# Side-chain replacements in a minibinder against a Streptomyces WXG100 protein

A long, mostly helical surface that mixes aromatic and aliphatic side chains with polar ones poses a double problem: a binder must cover the oily patches without crowding them or stranding the polar groups nearby. The target here, a WXG100 family type VII secretion target from Streptomyces, presented such a surface to a 93-residue minibinder. All structures and binding effects below came from computation, and none was measured.

Target sequence: MELPDAVVSFLDFIGVHWPNVNEDKVREFAGHVRDFANNVQQSHQDATSSVEQLSEVYQGASYDALMAKWGQMSSSHMHELVTACHTVATALDAAAGSL

Starting binder: LKEEIKELDKLVEKVDKVKDRDPRIKINKKGVKKNVESFKRAVKAAEKLEDKKLKKEALDVLEWIAEKLIPLNTGIKEVIDALHAAAEAADNQ

In silico complex, binder last:
């Protein structure tokens, strides 16, 4: 899995330099990132289910286009986003736990 | 990051306008809203980080996230629009 440059930079920063920070604020941030990742994952599942149900009942060029577009978005970009969020949140919790 | 949040807020407004003619529309509208709400909470939490450099790194990550969230929520809106169109077609039969 390839992580975006912004995430790599973030991980390199906390791995090399752990600043004098309030642990509670770091955990709060990590928690909200994790909540966001969970919401994104759930919304992706709900939208995917909706697209699948539509394609079973309705057919035609417009529904084929929707299927293709949603499939391309979800096959790499969604997984990348959710993975990046969980990676960041986990790294923050680990760093905060070691303080 | 402000520009991305403005675009995300506009998307929420657009999805709110779609009538809940199908339970799946309601579910997908909630998903769009929760994505933006939880993202904004993460931004607010990042702004509370006291270390200047940690805050900058966190906000840079959130900027990347916002750039990915915009096409995601746009795609979900397209799913909502398709569900609405299907419901309208059923009503006309």
């Amino acid at each position: 899995m390839e992580l975006p440059d912004a995430v790599v930079s973030f991980l390199d920063f906390i791995g090399v330099h752990w600043p004098n920070v309030n642990e509670d604020k770091v955990r709060e941030f990590a928690g909200h990132v994790r909540d966001f990742a969970n919401n994104v994952q759930q919304s992706h599942q709900d939208a995917t289910s909706s697209v699948e149900q539509l394609s079973e009942v309705y057919q035609g060029a417009s529904y084929d286009a929707l299927m293709a577009k949603w499939g391309q978005m979800s096959s790499s970009h969604m997984h990348e986003l959710v993975t990046a969020c969980h990676t960041v949140a986990t790294a923050l919790d680990a760093a905060a736990g070691s303080l | 990051l402000k520009e991305e949040i403005k675009e995300l807020d506009k998307l929420v407004e657009k999805v709110d306008k779609v009538k809940d003619r199908d339970p799946r529309i309601k579910i997908n509208k909630k998903g769009v809203k929760k994505n933006v709400e939880s993202f904004k909470r993460a931004v607010k939490a990042a702004e509370k980080l006291e270390d200047k450099k940690l805050k900058k790194e966190a906000l840079d990550v959130l900027e990347w996230i916002a750039e990915k969230l915009i096409p995601l929520n746009t795609g979900i809106k397209e799913v909502i629009d398709a569900l609405h169109a299907a419901a309208e077609a059923a009503d006309n039969q």

The binder engaged the target through its second and third helices and the loop between them. Every replacement was in the binder, and each candidate was built from, and compared with, the best design so far.

## E57K/A58L

In the third helix, E57 hydrogen-bonded to target S9 and lay against F10 and F13, while A58 touched only target F29. The candidate was predicted to bind better, and both replacements were carried forward. K57 kept the glutamate's contacts, and L58 reached target F10, F29 and L92. Leucine probably filled hydrophobic space that alanine had left open, although the two effects were not separated.

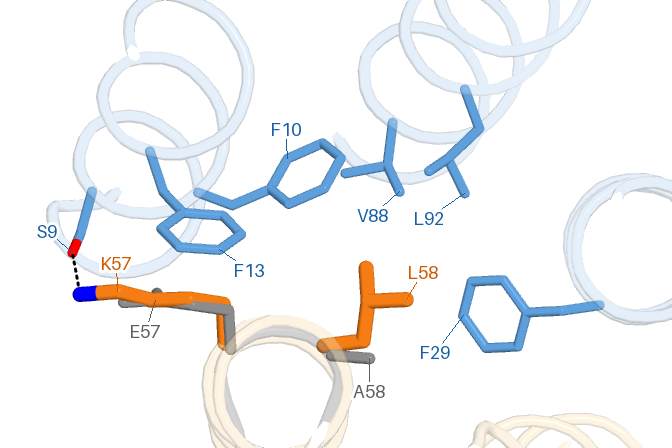
E57K/A58L with target S9, F10, F13, F29 and L92; in close-ups, old side chains are gray, new ones orange and target residues blue. Each close-up shows one of several predicted models, with close polar atoms joined by dashes; the description keeps to bonds found in a majority of the models.

## K68A/L83F

Further along that helix, K68 formed a salt bridge with target E80 and touched L81, and L83 rested on target S50 and L54. Predicted binding was essentially unchanged, so neither replacement was kept. A68 gave up the salt bridge, while F83 added target V57. Either both changes mattered little or they offset each other.

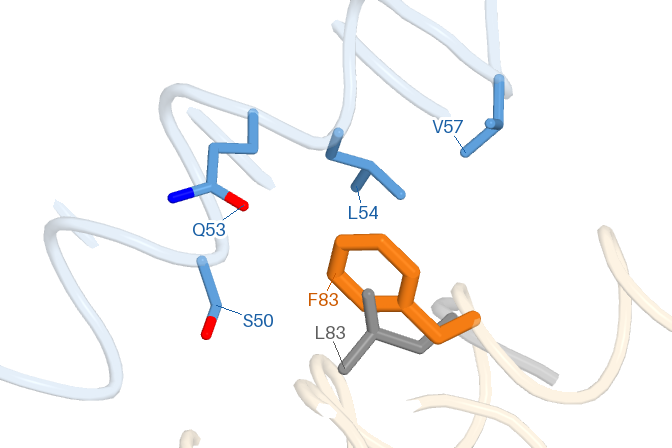
L83F with target S50, Q53, L54 and V57.

## R24K/K48H

At opposite ends of the second helix, R24 hydrogen-bonded to target Q53 and K48 paired with target E28. These replacements were predicted to be harmless but brought no gain. K24 bonded to target S49 instead, and H48 only grazed target K25. The lost salt bridge may have been worth little in competition with water.

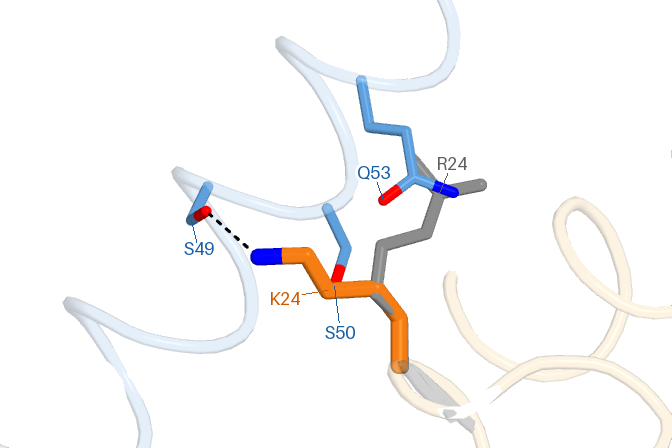
R24K with target S49, S50 and Q53.

## E50D/P71I

Loop residue E50 formed a salt bridge with target K25, and P71, in the third helix, touched target H77. Computed binding went up, and this candidate became the best design so far. The shorter D50 traded the salt bridge for a hydrogen bond to the backbone of target N22, while I71 still met H77. Aspartate may have anchored the loop, or removing proline may have steadied the helix; neither was tested alone.

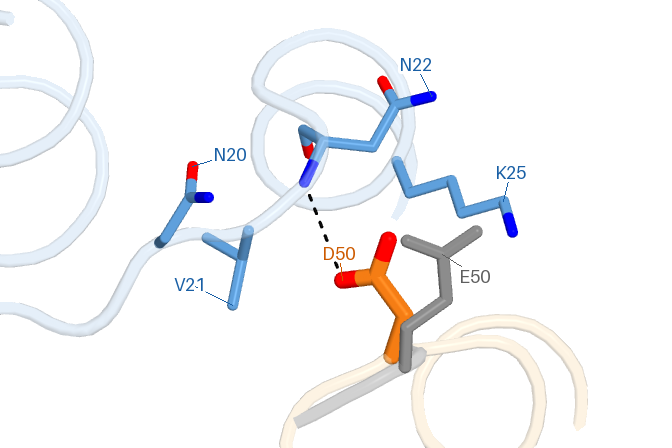
E50D with target N20, V21, N22 and K25.

## N28A/L58A

Binder N28 hydrogen-bonded to target S50 and the backbone of A47, and L58 sat among target F10, F29 and L92. With alanine at both positions, the design was predicted to bind worse and was set aside. A28 made no lasting contact, and A58 retained only F29. Lost hydrogen bonds, lost hydrophobic packing or both could have been responsible.

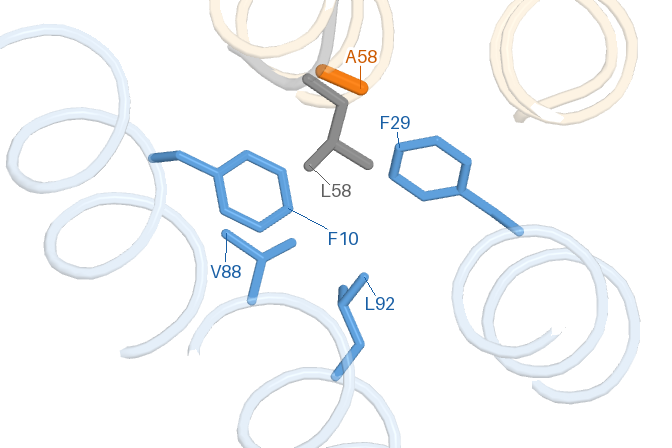
L58A with target F10, F29, V88 and L92.

## F39L/D51E

Binder F39 lay against target F36, and D51 against P19 and V21 in a target loop. Computed binding stayed about level. L39 and E51 kept the same partners, suggesting that these conservative changes preserved what each site needed.

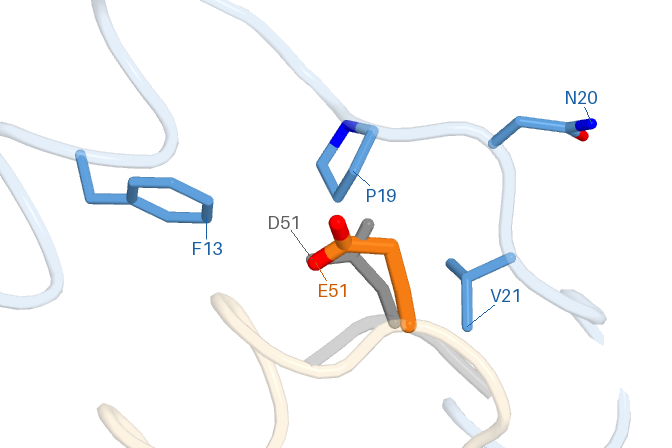
D51E with target F13, P19, N20 and V21.

## L58F/L83A

Binder L58 contacted target F10, F29 and L92, while L83 covered target S50 and L54. Predicted binding was weaker. F58 reached the same residues as leucine, but binder L54 lost target F10, and A83 lost target S50. The rigid ring may have disturbed neighboring packing, though the smaller side chain at 83 could also explain the decline.

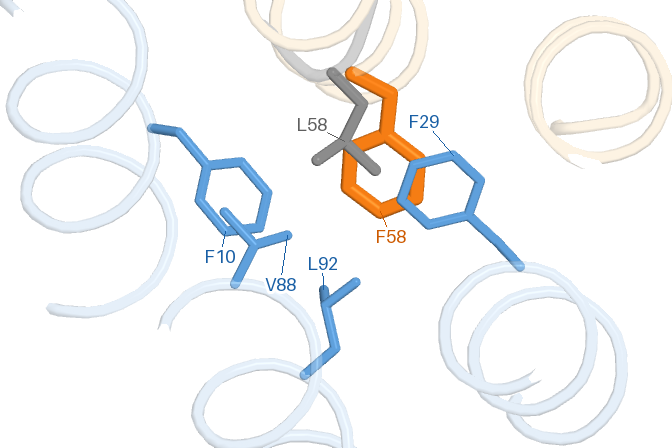
L58F with target F10, F29, V88 and L92.

## R24A/L58A

This candidate altered R24, which hydrogen-bonded to target Q53, together with L58, the partner of target F10, F29 and L92. The pair was predicted to be harmful. A24 scarcely reached the target, and A58 again held only F29. Since both candidates containing L58A had declined, emptying that hydrophobic space was the simplest shared explanation.

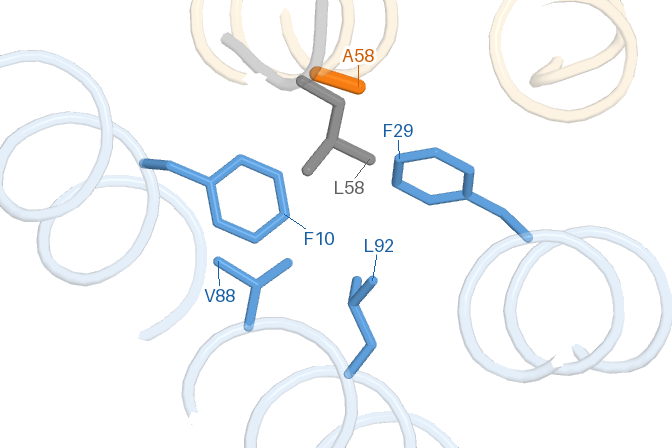
L58A with target F10, F29, V88 and L92.

## A42W/L69E

Near the middle of the interface, binder A42 touched target H32 and L69 touched target F36. Computed binding went down. W42 spread across target F29, V33, F36 and C85, but binder L58 lost target L92, and E69 placed a charge beside F36. The bulky ring may have wedged the surfaces apart, or the carboxylate may have been costly to desolvate.

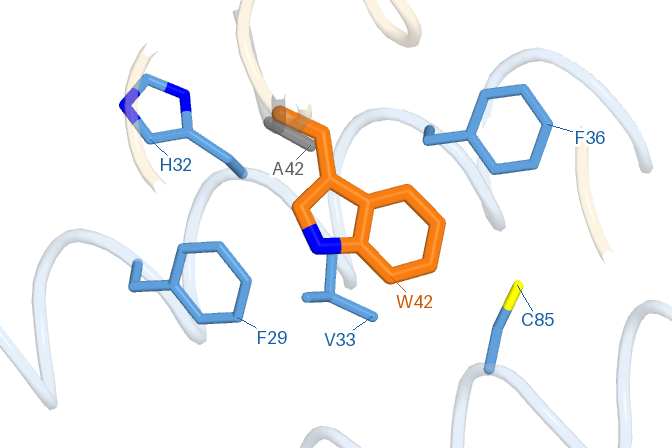
A42W with target F29, H32, V33, F36 and C85.

## A42I/K68E

Binder A42 contacted target H32, while K68 now hydrogen-bonded to target H77, touched L81 and paired with E80. The candidate was predicted to bind about equally well. I42 added target F29, V33 and F36, and E68 lost only the salt bridge. Tolerance of this charge reversal suggested, as K68A had, that the pairing with E80 was dispensable.

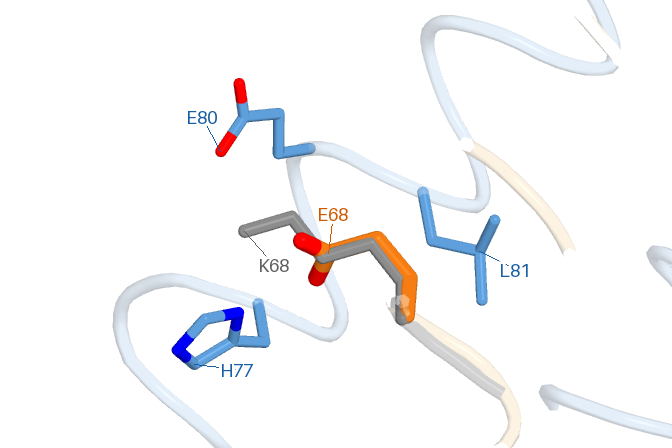
K68E with target H77, E80 and L81.

## R24Q/A45W

R24 supplied a hydrogen bond to target Q53, and A45 lay against target E28 and F29. Predicted binding was neither stronger nor weaker. Q24 bonded to target S50 and Q53, and W45 extended to target K25 and hydrogen-bonded to H32. Binder K48 lost its salt bridge, but the contacts did not clearly explain why the broader coverage earned nothing.

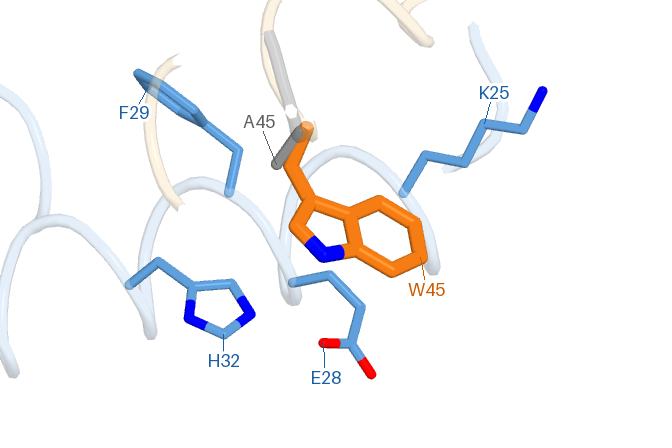
A45W with target K25, E28, F29 and H32.

## L54V/K68Y

Binder L54 nestled among target F10, F13, W18, P19 and V21, and K68 contacted target H77, E80 and L81. The design was predicted to bind far worse. V54 kept P19 and V21 but lost all its aromatic partners, whereas Y68 stayed on H77 and L81 and hydrogen-bonded to E80. Because position 68 had tolerated other changes, the shortened side chain at 54 was the likelier cause, though a penalty from tyrosine was not excluded.

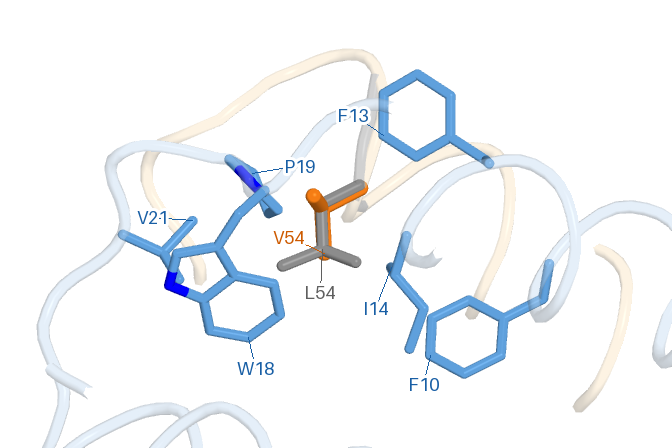
L54V with target F10, F13, I14, W18, P19 and V21.

## I65D/L69M

In the third helix, I65 packed against target F36, L81 and C85, and L69 against F36. Computed binding showed little change. D65 retained only L81, while M69 stayed on F36. A charge in such nonpolar surroundings would normally be costly, and the contacts did not explain this tolerance.

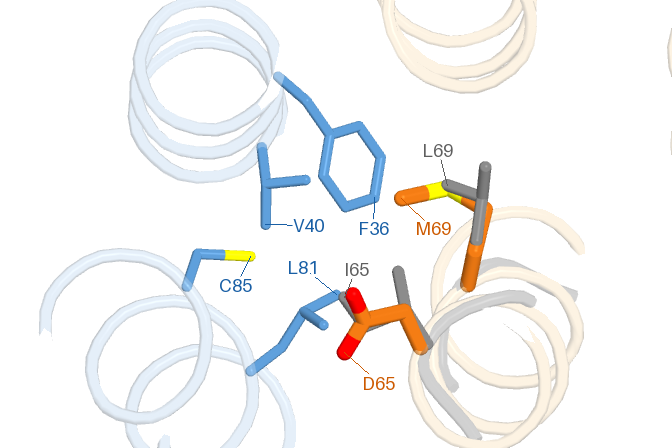
I65D/L69M with target F36, V40, L81 and C85.

## K57E/L72F

K57 hydrogen-bonded to target S9 and lay across F10 and F13, and L72 contacted target V40, M73 and M78. Together the replacements were predicted to be harmful. E57 kept those partners, while F72 exchanged M73 for target H44 and W70, and binder W64, I65 and K68 each lost contact with part of the target. The ring may have displaced the helix, or glutamate may have suited this acidic target less well than lysine.

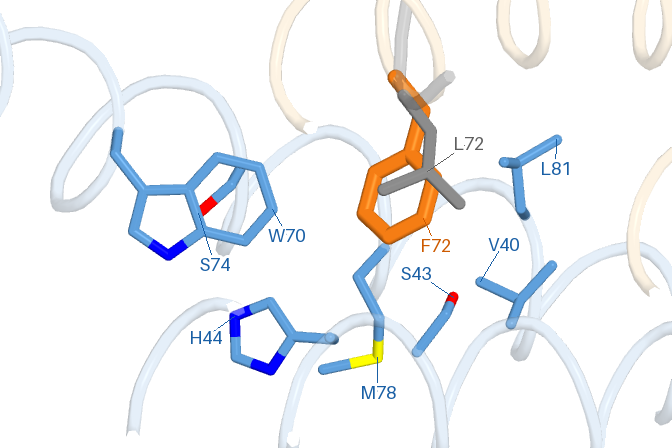
L72F with target V40, H44, W70 and M78.

## K34R/D51N

Binder K34 leaned on target N39 and bonded to it through the backbone, and D51 touched target P19 and V21. Predicted binding held steady. R34 preserved the backbone bond, and N51 added a hydrogen bond to the backbone of target N20. Position 51 apparently did not need a negative charge.

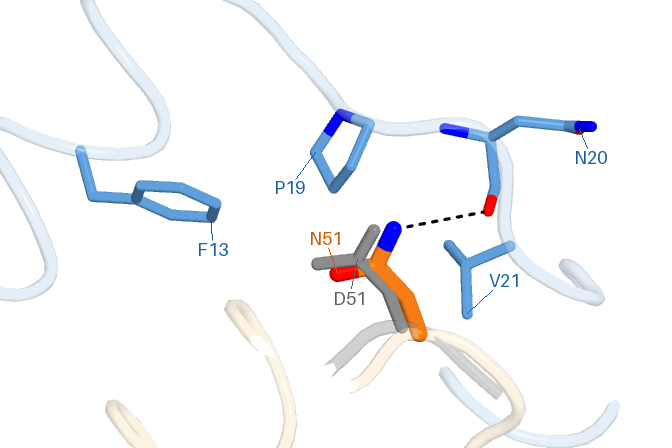
D51N with target F13, P19, N20 and V21.

## N35Y/D60F

In the second helix, N35 hydrogen-bonded to target S43 and the backbone of V40; in the third, D60 only brushed target A6. Computed binding went down sharply. Y35 lay against target F36, N39, V40 and S43 without those hydrogen bonds, binder K34 lost its bond to N39, and F60 met only A6. A large ring in place of a compact polar anchor probably disrupted the fit, although F60 may have contributed.

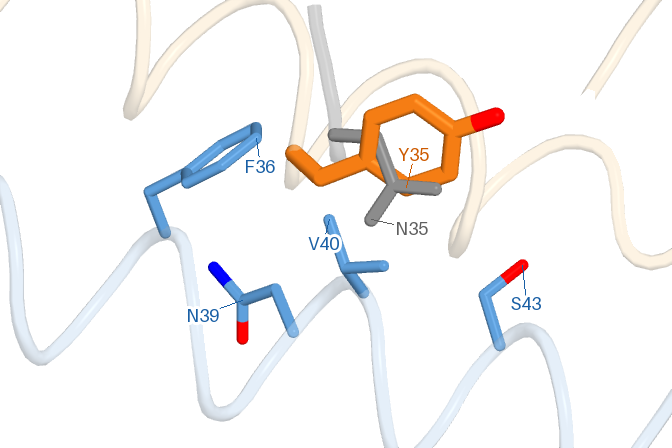
N35Y with target F36, N39, V40 and S43.

## A46L/L69A

Binder A46 touched target F29, and L69 touched target F36. The pair was predicted to be harmless, with no advantage. L46 and A69 each kept the same aromatic partner, suggesting that side-chain size was not critical at these positions.

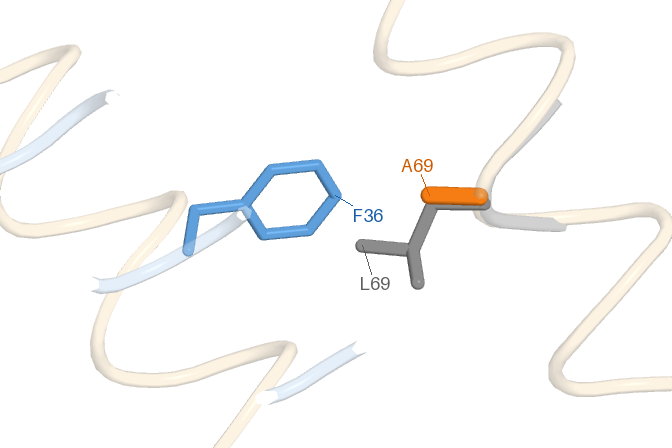
L69A with target F36.

## N28S/K53Y

N28 hydrogen-bonded to target S50 and the backbone of A47, while K53 rested on target F13. Predicted binding was much as before. S28 lost those bonds and Y53 remained on F13. Unless tyrosine compensated, the bonds mattered little, which pointed further to L58A as the cause of the N28A/L58A decline.

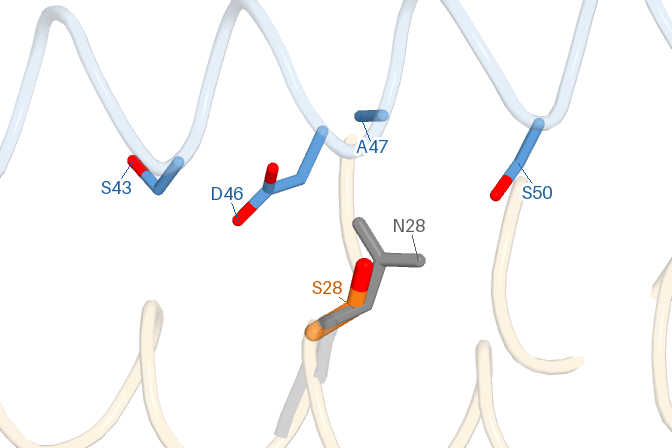
N28S with target S43, D46, A47 and S50.

## A46G/K48P

At the end of the second helix, A46 touched target F29, and K48 paired with target E28 and bonded through its backbone to K25. The candidate was predicted to bind far worse. It could not be placed reliably on the target, so its contacts were unknown. Glycine and proline both tend to destabilize helices, and they may have distorted the turn into the binding loop.

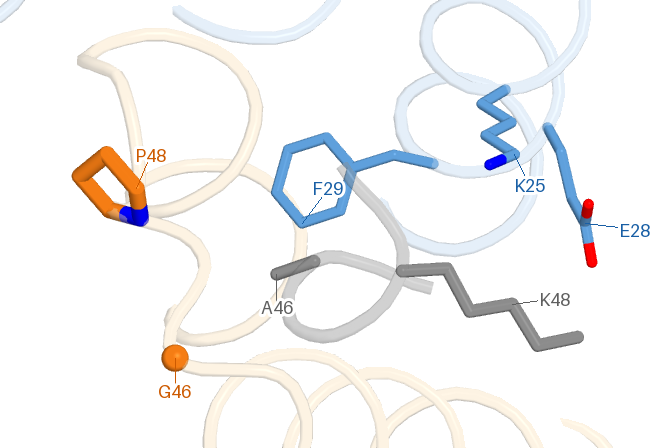
A46G/K48P, laid onto the earlier design's pose, with target K25, E28 and F29.

## The resulting design

The best design overall carried E57K/A58L and E50D/P71I. It was predicted to bind far better than the starting binder, and its interface was modelled with confidence.

Final binder: LKEEIKELDKLVEKVDKVKDRDPRIKINKKGVKKNVESFKRAVKAAEKLDDKKLKKKLLDVLEWIAEKLIILNTGIKEVIDALHAAAEAADNQ

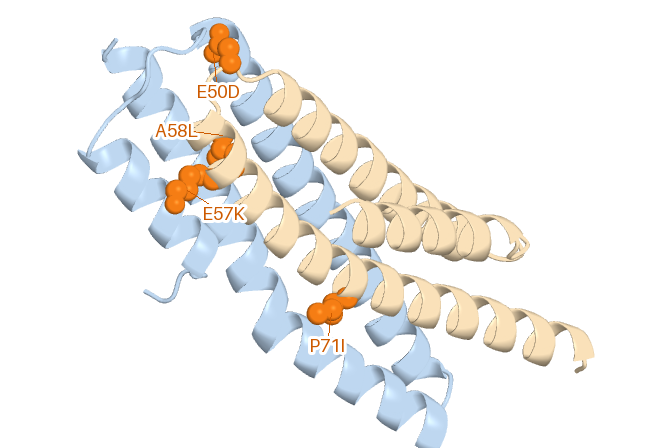
The final complex, with the target pale blue, the binder pale orange and side chains that differ from the start as orange spheres.

## What the target wants from a binder

Because replacements came in pairs, preferences at single positions remained inferences. The predictions most clearly favored leucine at binder positions 54 and 58, filling the hydrophobic region formed by target F10, F13, W18, F29 and L92. They also favored a compact hydrogen-bonding residue, N35, against target V40 and S43. K57, D50 and I71 belonged to the improving pairs and were worth retaining, as was L72 against target V40, M73 and M78.

Binder positions 24, 28, 48 and 68 tolerated the loss of their original side-chain hydrogen bonds or salt bridges, and extra contacts at 42 and 45 brought no predicted gain. The predictions argued against shrinking 54 or 58 and against combining glycine and proline at the end of the second helix. Less directly, they disfavored aromatic rings at 35, 42, 58 and 72, and glutamate at 69 beside target F36.